# Designing a nanobody against a bacterial DUF721 domain-containing protein

Target, a bacterial DUF721 domain-containing protein: MSNKARSGRFRTLGEAAKNLLDARLGSKLKDYEAVQAWPDAAGPKIASRCVALGIKSDILYVTVPTKVWFTELKALKKKLILNVNQRVGREVIKDIKFITGSSKRKQ

Starting nanobody, numbered sequentially along the chain: DVQLQESGGGLVQAGGSLRLSCAASGSTSSLHFIGWWRQAPGKEREFVARISDRGSILLADSVKGRFTISIDSAENTLALQMNRLKPEDTAVYYCFAVDEDMYWGQGTQVTVSS

Folding the sequences together gives this model.
């Protein structure tokens, strides 16, 4: 894959770094598109309580407030994935990860 | 595991400014997102802002134009610059981070007096 594409941005890095910067810009676009699509894809009830944080490795990360929300949204996952991608107009996510607010405890 | 410690909270007059910091330690290189939530008395937690590992920024509508989120990678700290503060911004502010799990700090109190 050639990385000879150019942008108007300052570049002090080599050819491999240009490829990484270009991939990061494309990933930022997917991130913004998915986050912007989430409220309409999920509907106002879900979107008011569950925040889409963005995409990592084609997975949309969404916070949920409780275990009950987590369980209910897992049952809707396939539909939510389709709705997000349909709103964006292309496949930008392959999965959704629902994250509760709990952290791991020290042992 | 990731440990988060907030600082910089306090009492400020409406219209004033405050800068919160969050020190992150532990396995921070694998974090996907880091940011801030807040919780006002008697209310549910509210998303404020986050930065992704690729540098994209997301701000809640209620703070756009007033708050700025940034990372000092040399110090491995997250900052939230809060300008033109309103009494409605009064809350405990929590730093959060996400990899495959979600981590929270203990929170820092911000109080905005009229």
């Amino acid at each position: 894959m050639s990385n000879k594409a150019r942008s108007g941005r300052f570049r002090t890095l080599g050819e491999a770094a240009k490829n990484l910067l270009d991939a990061r810009l494309g990933s930022k676009l997917k991130d913004y598109e998915a986050v912007q699509a989430w409220p309409d894809a999920a509907g106002p009830k879900i979107a008011s309580r569950c925040v889409a944080l963005g995409i990592k490795s084609d997975i949309l990360y969404v916070t949920v407030p409780t275990k009950v929300w987590f369980t209910e949204l897992k049952a809707l996952k396939k539909k939510l994935i389709l709705n997000v991608n349909q709103r964006v107009g292309r496949e930008v996510i392959k999965d959704i990860k629902f994250i509760t607010g709990s952290s791991k405890r020290k042992q | 595991d990731v440990q988060l410690q907030e600082s910089g909270g306090g009492l400020v007059q409406a219209g004033g400014s405050l800068r919160l910091s969050c020190a992150a330690s532990g396995s921070t290189s694998s974090l996907h997102f880091i940011g801030w939530w807040r919780q006002a008395p008697g209310k549910e937690r509210e998303f404020v802002a986050r930065i992704s590992d690729r540098g994209s920024i997301l701000l809640a509508d209620s703070v756009k134009g007033r708050f700025t989120i940034s990372i000092d990678s040399a110090e491995n700290t997250l900052a939230l610059q809060m300008n033109r503060l309103k009494p409605e911004d009064t809350a405990v502010y929590y730093c959060f981070a996400v990899d495959e799990d979600m981590y929270w700090g203990q929170g820092t109190q911000v109080t905005v007096s009229s």

All structures and outcomes here are computed predictions, and none has been tested experimentally.

## 1. His32Tyr/Arg54Ser/Asp99Asn

With His32Tyr/Arg54Ser/Asp99Asn, the nanobody is predicted to bind better than the starting design. In CDR1, Tyr32 rests against target Lys56 and Tyr61 as histidine did, but without the hydrogen bond to Tyr61. In CDR2, Arg54 touched target Ser27 and bonded to the Ile55 backbone, while putting a positive charge near Lys56. Serine gives up these contacts and only grazes target Arg24 and Lys28. Position 99, in CDR3, stays peripheral.

Relief of charge repulsion may help, though no swap is tested alone. This design becomes the incumbent, the best so far and the base for further swaps.

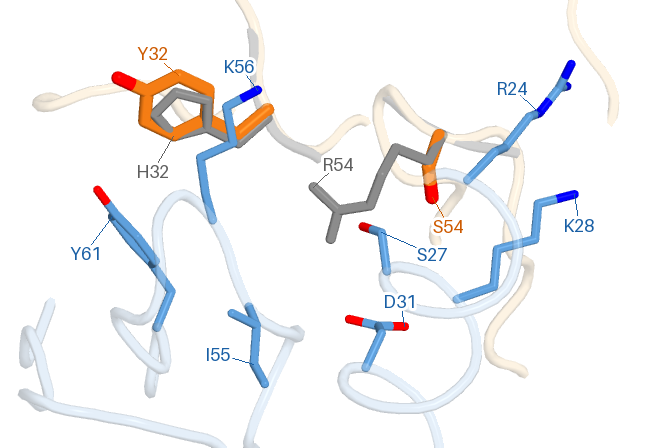
Arg54Ser and His32Tyr near target Ser27, Lys56 and Tyr61, with old side chains gray, new ones orange and target residues blue. Only one of the repeated predictions is pictured each time, with dashes for its possible hydrogen bonds; the discussion ignores those that don't recur across predictions.

## 2. Met102Glu

Met102Glu is expected to enhance affinity. This CDR3 methionine lay against target Ile99 and Gly101. Glutamate keeps the Ile99 contact, reaches Ser103 and hydrogen-bonds to the backbone of Thr100 and Gly101. A carboxylate can accept bonds from exposed backbone NH groups, which probably suits this target loop.

The pose shifts, bringing framework Glu44 and Arg45 to target Pro65, while binder Glu100 loses its salt bridge to target Lys97. Glu102 is carried forward.

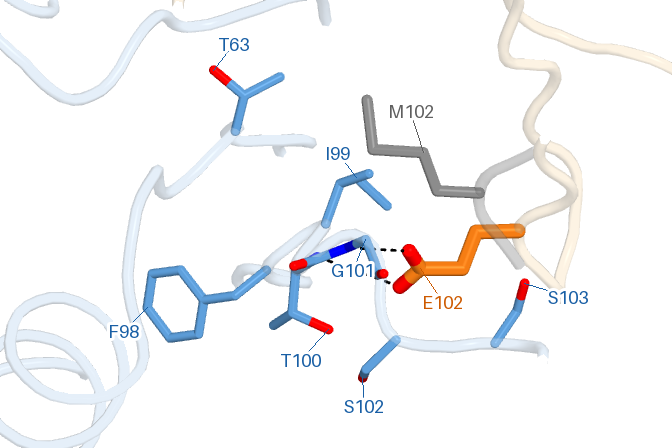
Met102Glu beside target Ile99, Thr100, Gly101 and Ser103.

## 3. Tyr32Phe/Ser52Pro

Tyr32Phe/Ser52Pro ranks far lower than the incumbent. Phe32 preserves tyrosine's packing. In CDR2, however, Ser52 hydrogen-bonded to target Asp31 and Lys56, and proline makes no lasting contact. The binder moves, and its Ser54 leaves target Ser27 and Lys28, where it had settled. Losing a hydroxyl and constraining the loop is the likelier cause. Neither swap is kept.

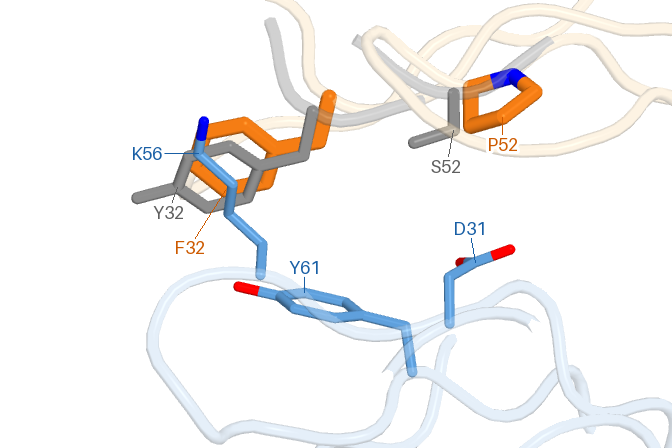
Tyr32Phe and Ser52Pro with target Asp31, Lys56 and Tyr61.

## 4. Ser54Thr/Leu58Phe/Glu102Tyr

After Ser54Thr/Leu58Phe/Glu102Tyr, predicted binding is sharply reduced. Ser54 fitted against the target helix and bonded to Arg24 and Asp31, whereas the branched threonine only brushes Lys28. Phe58, in CDR2, meets target Val35 as leucine did. Tyr102 lies on target Thr63 and Ile99 but lacks glutamate's backbone bonds, and the pose changes. Extra ring surface apparently cannot make up for the lost polar contacts, and the incumbent stands.

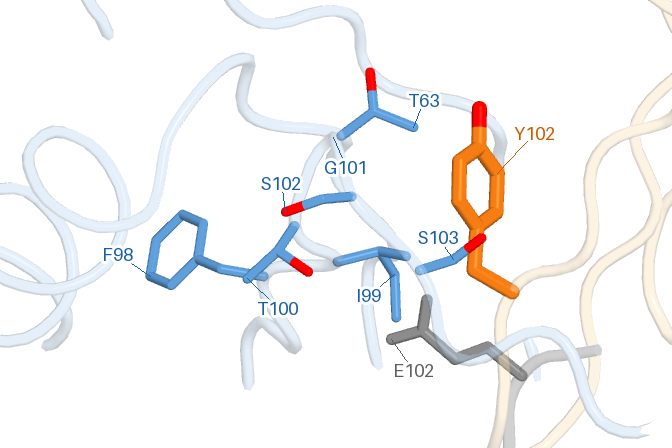
Glu102Tyr near target Thr63 and the stretch from Phe98 to Ser103.

## 5. Phe96Gly/Val98Ile

Phe96Gly/Val98Ile makes the nanobody more likely to bind, by the model. Both positions are in CDR3. Phe96 had come to touch target Leu53 only faintly, and glycine makes no steady contact. Ile98 covers target Tyr61 and Ile99 as valine did, with an extra carbon.

As the pose adjusts, framework Trp37 hydrogen-bonds to target Thr63, Phe47 packs against that same residue, and binder Glu102 gains a bond to the target Ser102 backbone. Removing an underused ring may let the binder seat better, or isoleucine may fill the space better. Both swaps enter the incumbent.

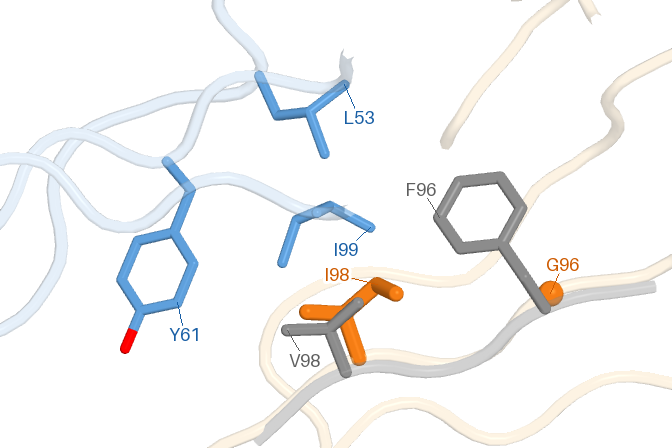
Val98Ile and Phe96Gly facing target Leu53, Tyr61 and Ile99.

## 6. Ser52Pro/Gly55Gln/Asn99Phe

The Ser52Pro/Gly55Gln/Asn99Phe variant is predicted to bind much worse. Gly55 in CDR2 and Asn99 were marginal contacts, and their replacements find no steady partner. Pro52 again forfeits serine's bonds, and in the shifted pose binder Ser54 and Ser56 also let go of target Asp31. These serines seem to work as a group around that carboxylate. The swaps are dropped.

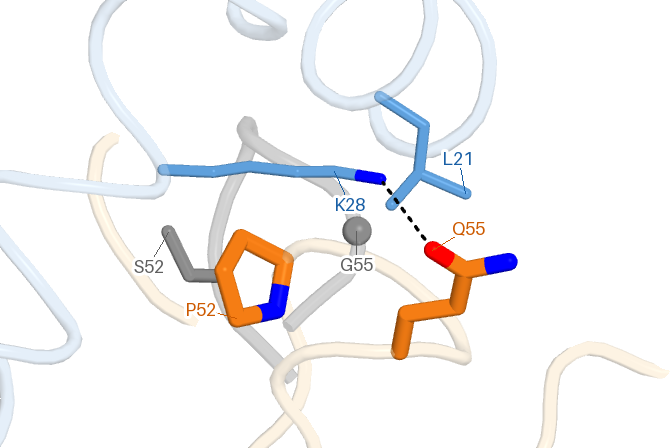
Ser52Pro and Gly55Gln near target Leu21 and Lys28, with the old binder superimposed on the new pose.

## 7. Gly55Glu/Leu58Trp/Asn99Leu

Gly55Glu/Leu58Trp/Asn99Leu is expected to reduce affinity. Glu55 gains a salt bridge to target Arg24, Trp58 keeps the Val35 contact, and Leu99 remains at the margin. Meanwhile, binder Phe47 leaves target Thr63 and binder Ser52 loses its bond to target Lys56. An exposed salt bridge may be worth less than the fit disturbed by adding bulk or replacing a flexible glycine. The incumbent stays.

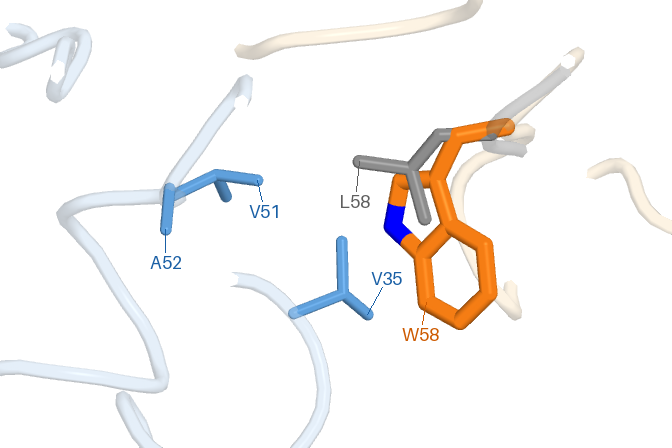
Leu58Trp beside target Val35, Val51 and Ala52.

## 8. Tyr32Leu

Tyr32Leu leaves predicted binding essentially unchanged. Leucine lies against target Lys56 and Tyr61 just as tyrosine does, suggesting that an aromatic ring is unnecessary here. Tyr32 is retained.

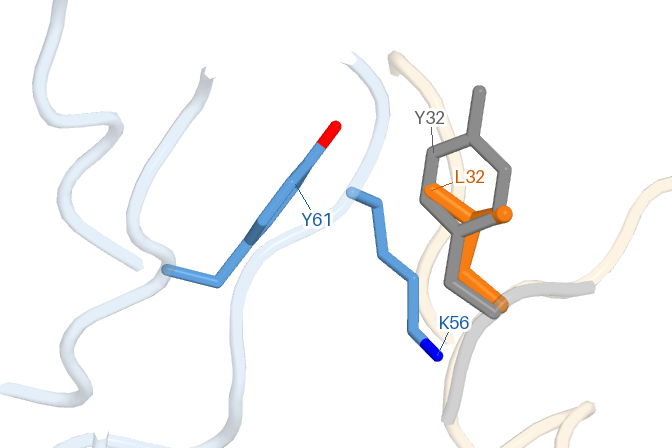
Tyr32Leu against target Lys56 and Tyr61.

## 9. Tyr32Arg

Tyr32Arg ranks about level with the incumbent. Arginine keeps the same packing partners and adds a hydrogen bond to target Tyr61. That bond brings no evident benefit, nor does the positive charge near target Lys56 carry an evident cost. The swap is not adopted.

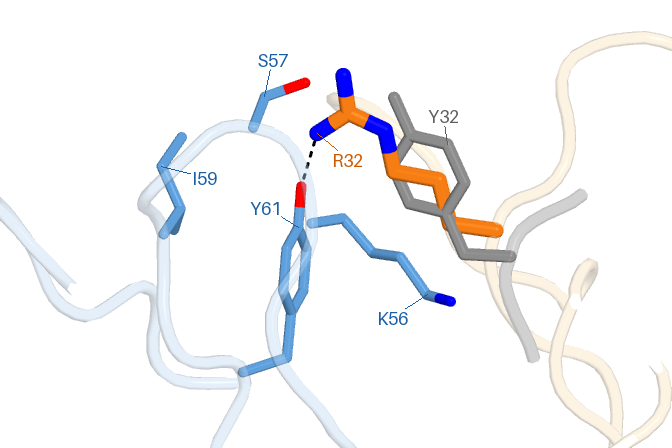
Tyr32Arg among target Lys56, Ser57, Ile59 and Tyr61.

## 10. Ser52Gly/Ser54Gly/Ser56Pro

With Ser52Gly/Ser54Gly/Ser56Pro, the nanobody is less likely to bind, by the model. Each serine bonded to target Asp31. Gly52 and Pro56 make no stable contact, and Gly54 offers only a backbone bond to target Arg24. In the new pose, binder Arg50 pairs with Asp31, but binder Leu58 leaves target Val35. Small size alone seems insufficient in this loop, and the serines stay.

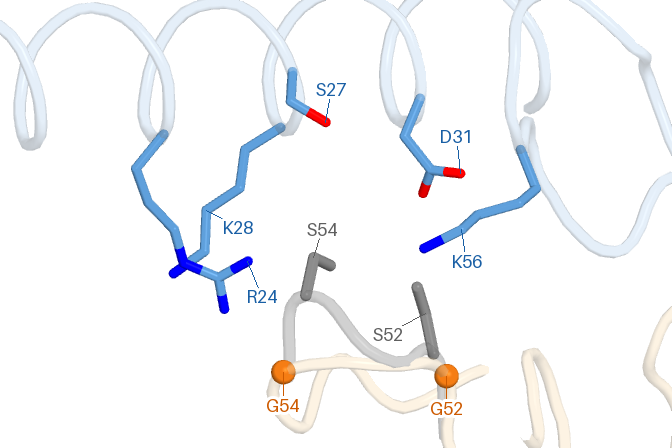
Ser54Gly and Ser52Gly near target Arg24, Ser27, Lys28, Asp31 and Lys56.

## 11. Tyr32Glu

Tyr32Glu is predicted to bind about as well as the incumbent. Glutamate touches target Lys56 without forming a salt bridge and gives up Tyr61, while framework Arg45 loses a bond to the target Val64 backbone. Since leucine, arginine and glutamate all rank alike, position 32 appears tolerant of quite different chemistry. Tyrosine remains.

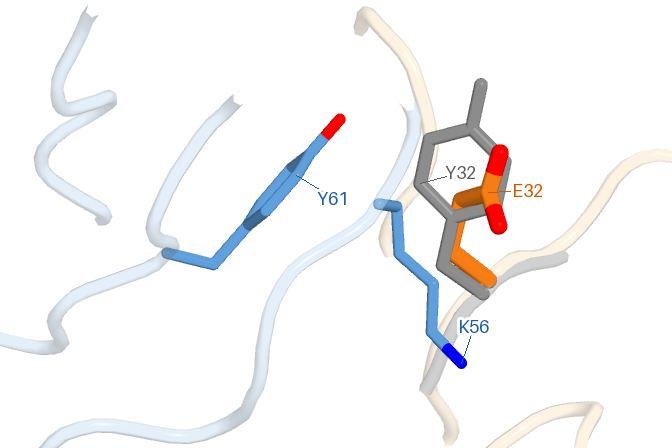
Tyr32Glu next to target Lys56 and Tyr61.

## 12. Arg50Tyr/Ser56His/Leu58Tyr

Arg50Tyr/Ser56His/Leu58Tyr ranks much lower. In CDR2, Tyr50 keeps arginine's packing and backbone bond at target Leu53 and adds a bond to the Ala52 backbone. His56 trades the bond to target Asp31 for contact with the target's own Tyr32, and Tyr58 stays on Val35.

The binder shifts, separating its Trp37 from a bond with target Thr63 and its Phe47 from target Leu53. The new rings may crowd CDR2 and pull the framework out of place. None is carried forward.

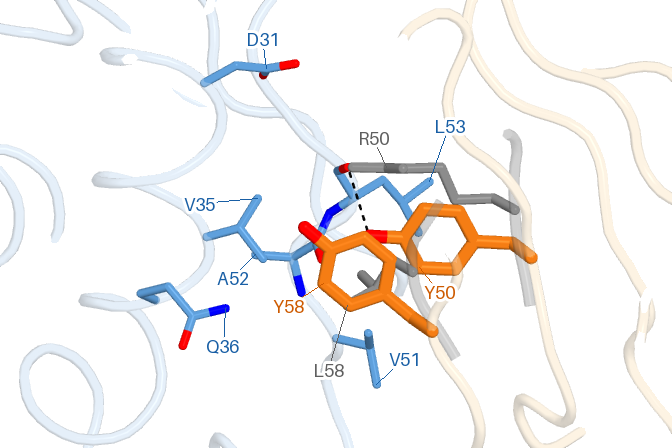
Arg50Tyr and Leu58Tyr with target Asp31, Val35, Ala52 and Leu53.

## 13. Tyr32Pro/Phe33Met/Ser54Gln

Predicted binding falls steeply with Tyr32Pro/Phe33Met/Ser54Gln. Pro32 loses tyrosine's packing. Its CDR1 neighbor Phe33 spanned target Leu53, Gly54, Lys56 and Tyr61, while methionine reaches only Leu53 and Tyr61. Gln54 merely skims the target helix, and binder Ser52 loses its hydrogen bonds. New contacts, including a salt bridge from binder Arg50 to target Asp31, apparently fail to compensate. Any of the swaps could contribute, and all are set aside.

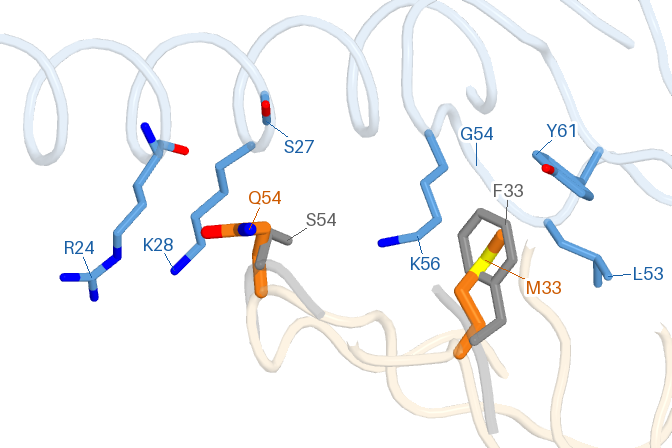
Phe33Met and Ser54Gln near target Ser27, Lys28, Leu53, Lys56 and Tyr61.

## 14. Ile98Leu

Ile98Leu makes little difference to predicted binding. Leucine holds on to target Ile99 but no longer packs against Tyr61. The site seems to accept either branching pattern in an aliphatic side chain of this size. The incumbent keeps Ile98.

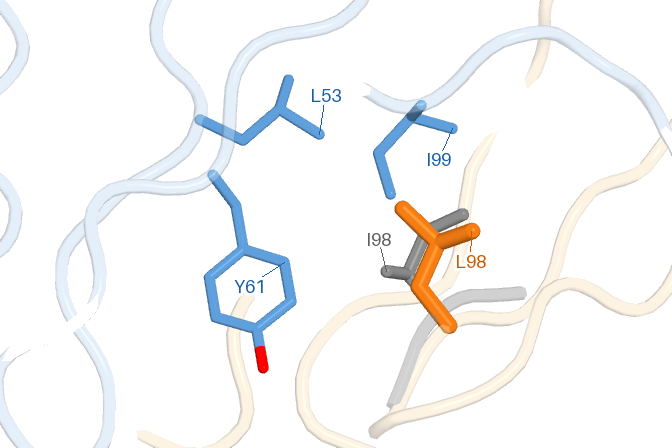
Ile98Leu facing target Leu53, Tyr61 and Ile99.

## 15. Asn99Lys

With Asn99Lys, the design ranks about the same. Lysine, like asparagine, scarcely reaches target Tyr61 and Lys97, so its charge probably matters little. Binder Arg45 loses its bond to the target Val64 backbone without evident penalty. Asn99 stays.

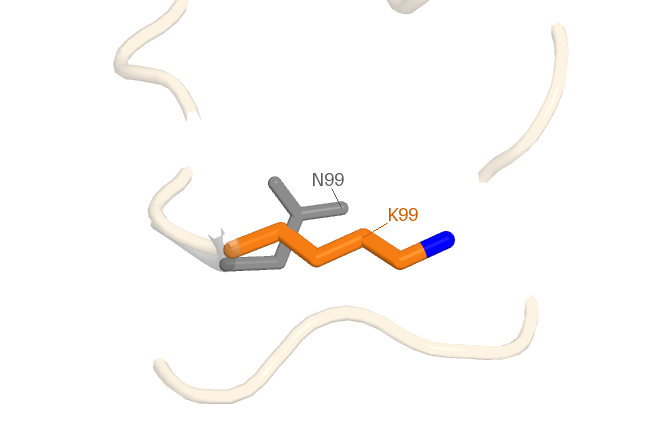
Asn99Lys, with no target residue near enough to be drawn.

## 16. Ile98Lys/Glu102Lys

Ile98Lys/Glu102Lys is expected to reduce affinity greatly. Lys98 still lies on target Tyr61 and Ile99, but brings a charge to a largely nonpolar patch. Lys102 bonds to target Thr100 and touches Ser103, yet its amine cannot accept hydrogen bonds from backbone NH groups as glutamate can. Framework Trp104 gains bonds to this target loop, while binder Ser52 and Glu100 lose bonds elsewhere. Either lysine could be costly, and neither is kept.

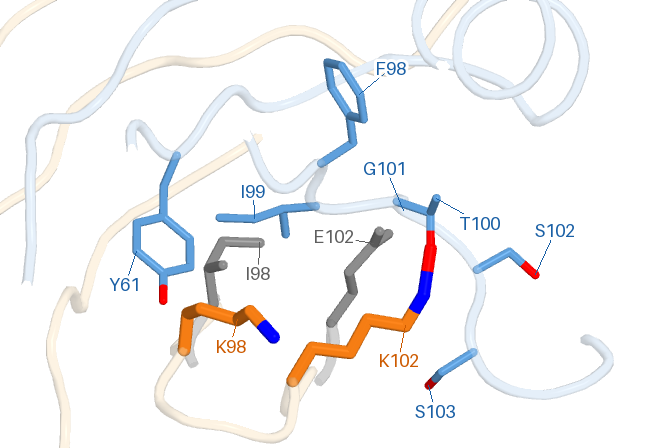
Glu102Lys and Ile98Lys along target Tyr61 and Phe98 through Ser103.

## 17. Ser52Leu/Asp101Asn

Ser52Leu/Asp101Asn is far less likely to bind, by the model. Leucine cannot reproduce serine's bonds to target Asp31 and Lys56. In CDR3, Asp101 formed a salt bridge with target Lys104, which neutral asparagine hardly touches. The pose moves, also breaking the salt bridge between binder Asp53 and target Lys56. Polar pairings are lost in both loops, so the cost cannot be assigned to one swap. The incumbent is unchanged.

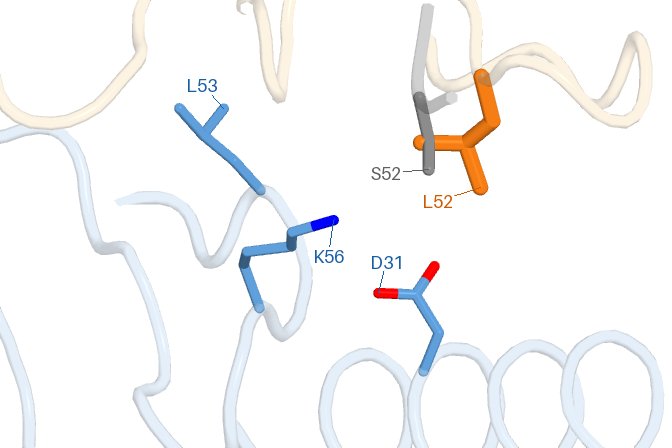
Ser52Leu beside target Asp31, Leu53 and Lys56.

## 18. Phe33Leu/Ile98Tyr/Glu102Asp

The Phe33Leu/Ile98Tyr/Glu102Asp design is predicted to bind far worse. Leu33 retains only target Leu53 from phenylalanine's broad footprint, while Tyr98 keeps isoleucine's partners. Asp102 has glutamate's charge but is one carbon shorter, and in the shifted pose it loses the backbone bonds. Reach may therefore matter as much as charge, though the swaps are not separated. They are discarded.

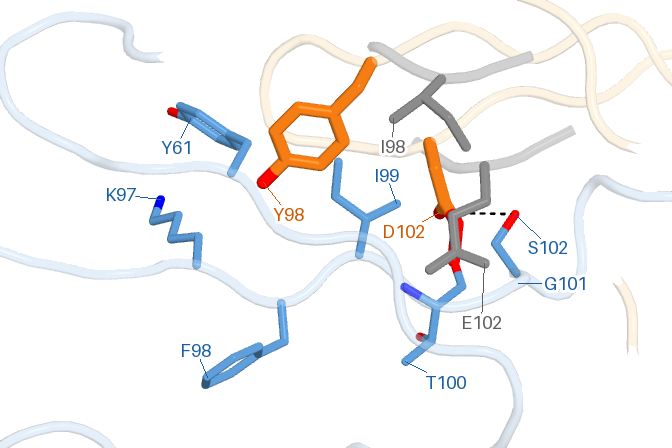
Glu102Asp and Ile98Tyr near target Tyr61 and Lys97 through Ser102.

## What the predictions favor

The best design comes from trial 5. It carries His32Tyr/Arg54Ser/Phe96Gly/Val98Ile/Asp99Asn/Met102Glu and ranks far higher than the start, with a confidently predicted interface.

Final sequence: DVQLQESGGGLVQAGGSLRLSCAASGSTSSLYFIGWWRQAPGKEREFVARISDSGSILLADSVKGRFTISIDSAENTLALQMNRLKPEDTAVYYCGAINEDEYWGQGTQVTVSS

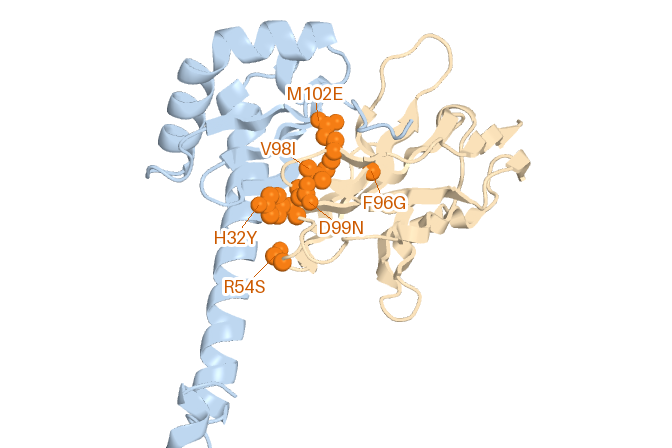
The final complex, with the target pale blue, the binder pale orange and side chains that differ from the start as orange spheres.

The predictions favor glutamate at binder position 102, long enough to accept hydrogen bonds from the target backbone between Thr100 and Ser102. This is the only gain traced to a single swap. In CDR2, they favor serines at 52, 54 and 56, clustered around target Asp31. Every design that replaces one of them ranks lower, although always with several swaps at once.

Over the target's strands, the preferred design places a broad ring, Phe33, on Leu53 and Tyr61, and a medium aliphatic residue at 98 on Ile99, with glycine nearby at 96. Binder Trp37, Phe47 and Arg50 cover the target's Leu53 and Thr63 region, and Leu58 meets target Val35. Binder Glu44, Asp53 and Asp101 pair with target Arg49, Lys56 and Lys104, respectively.

Binder positions 32 and 99 tolerate the single swaps tried. The combinations to avoid, as modelled, are those that put proline or bulky side chains into CDR2, trim Phe33, bring lysines to 98 and 102, or otherwise give up Glu102's hold on the target backbone.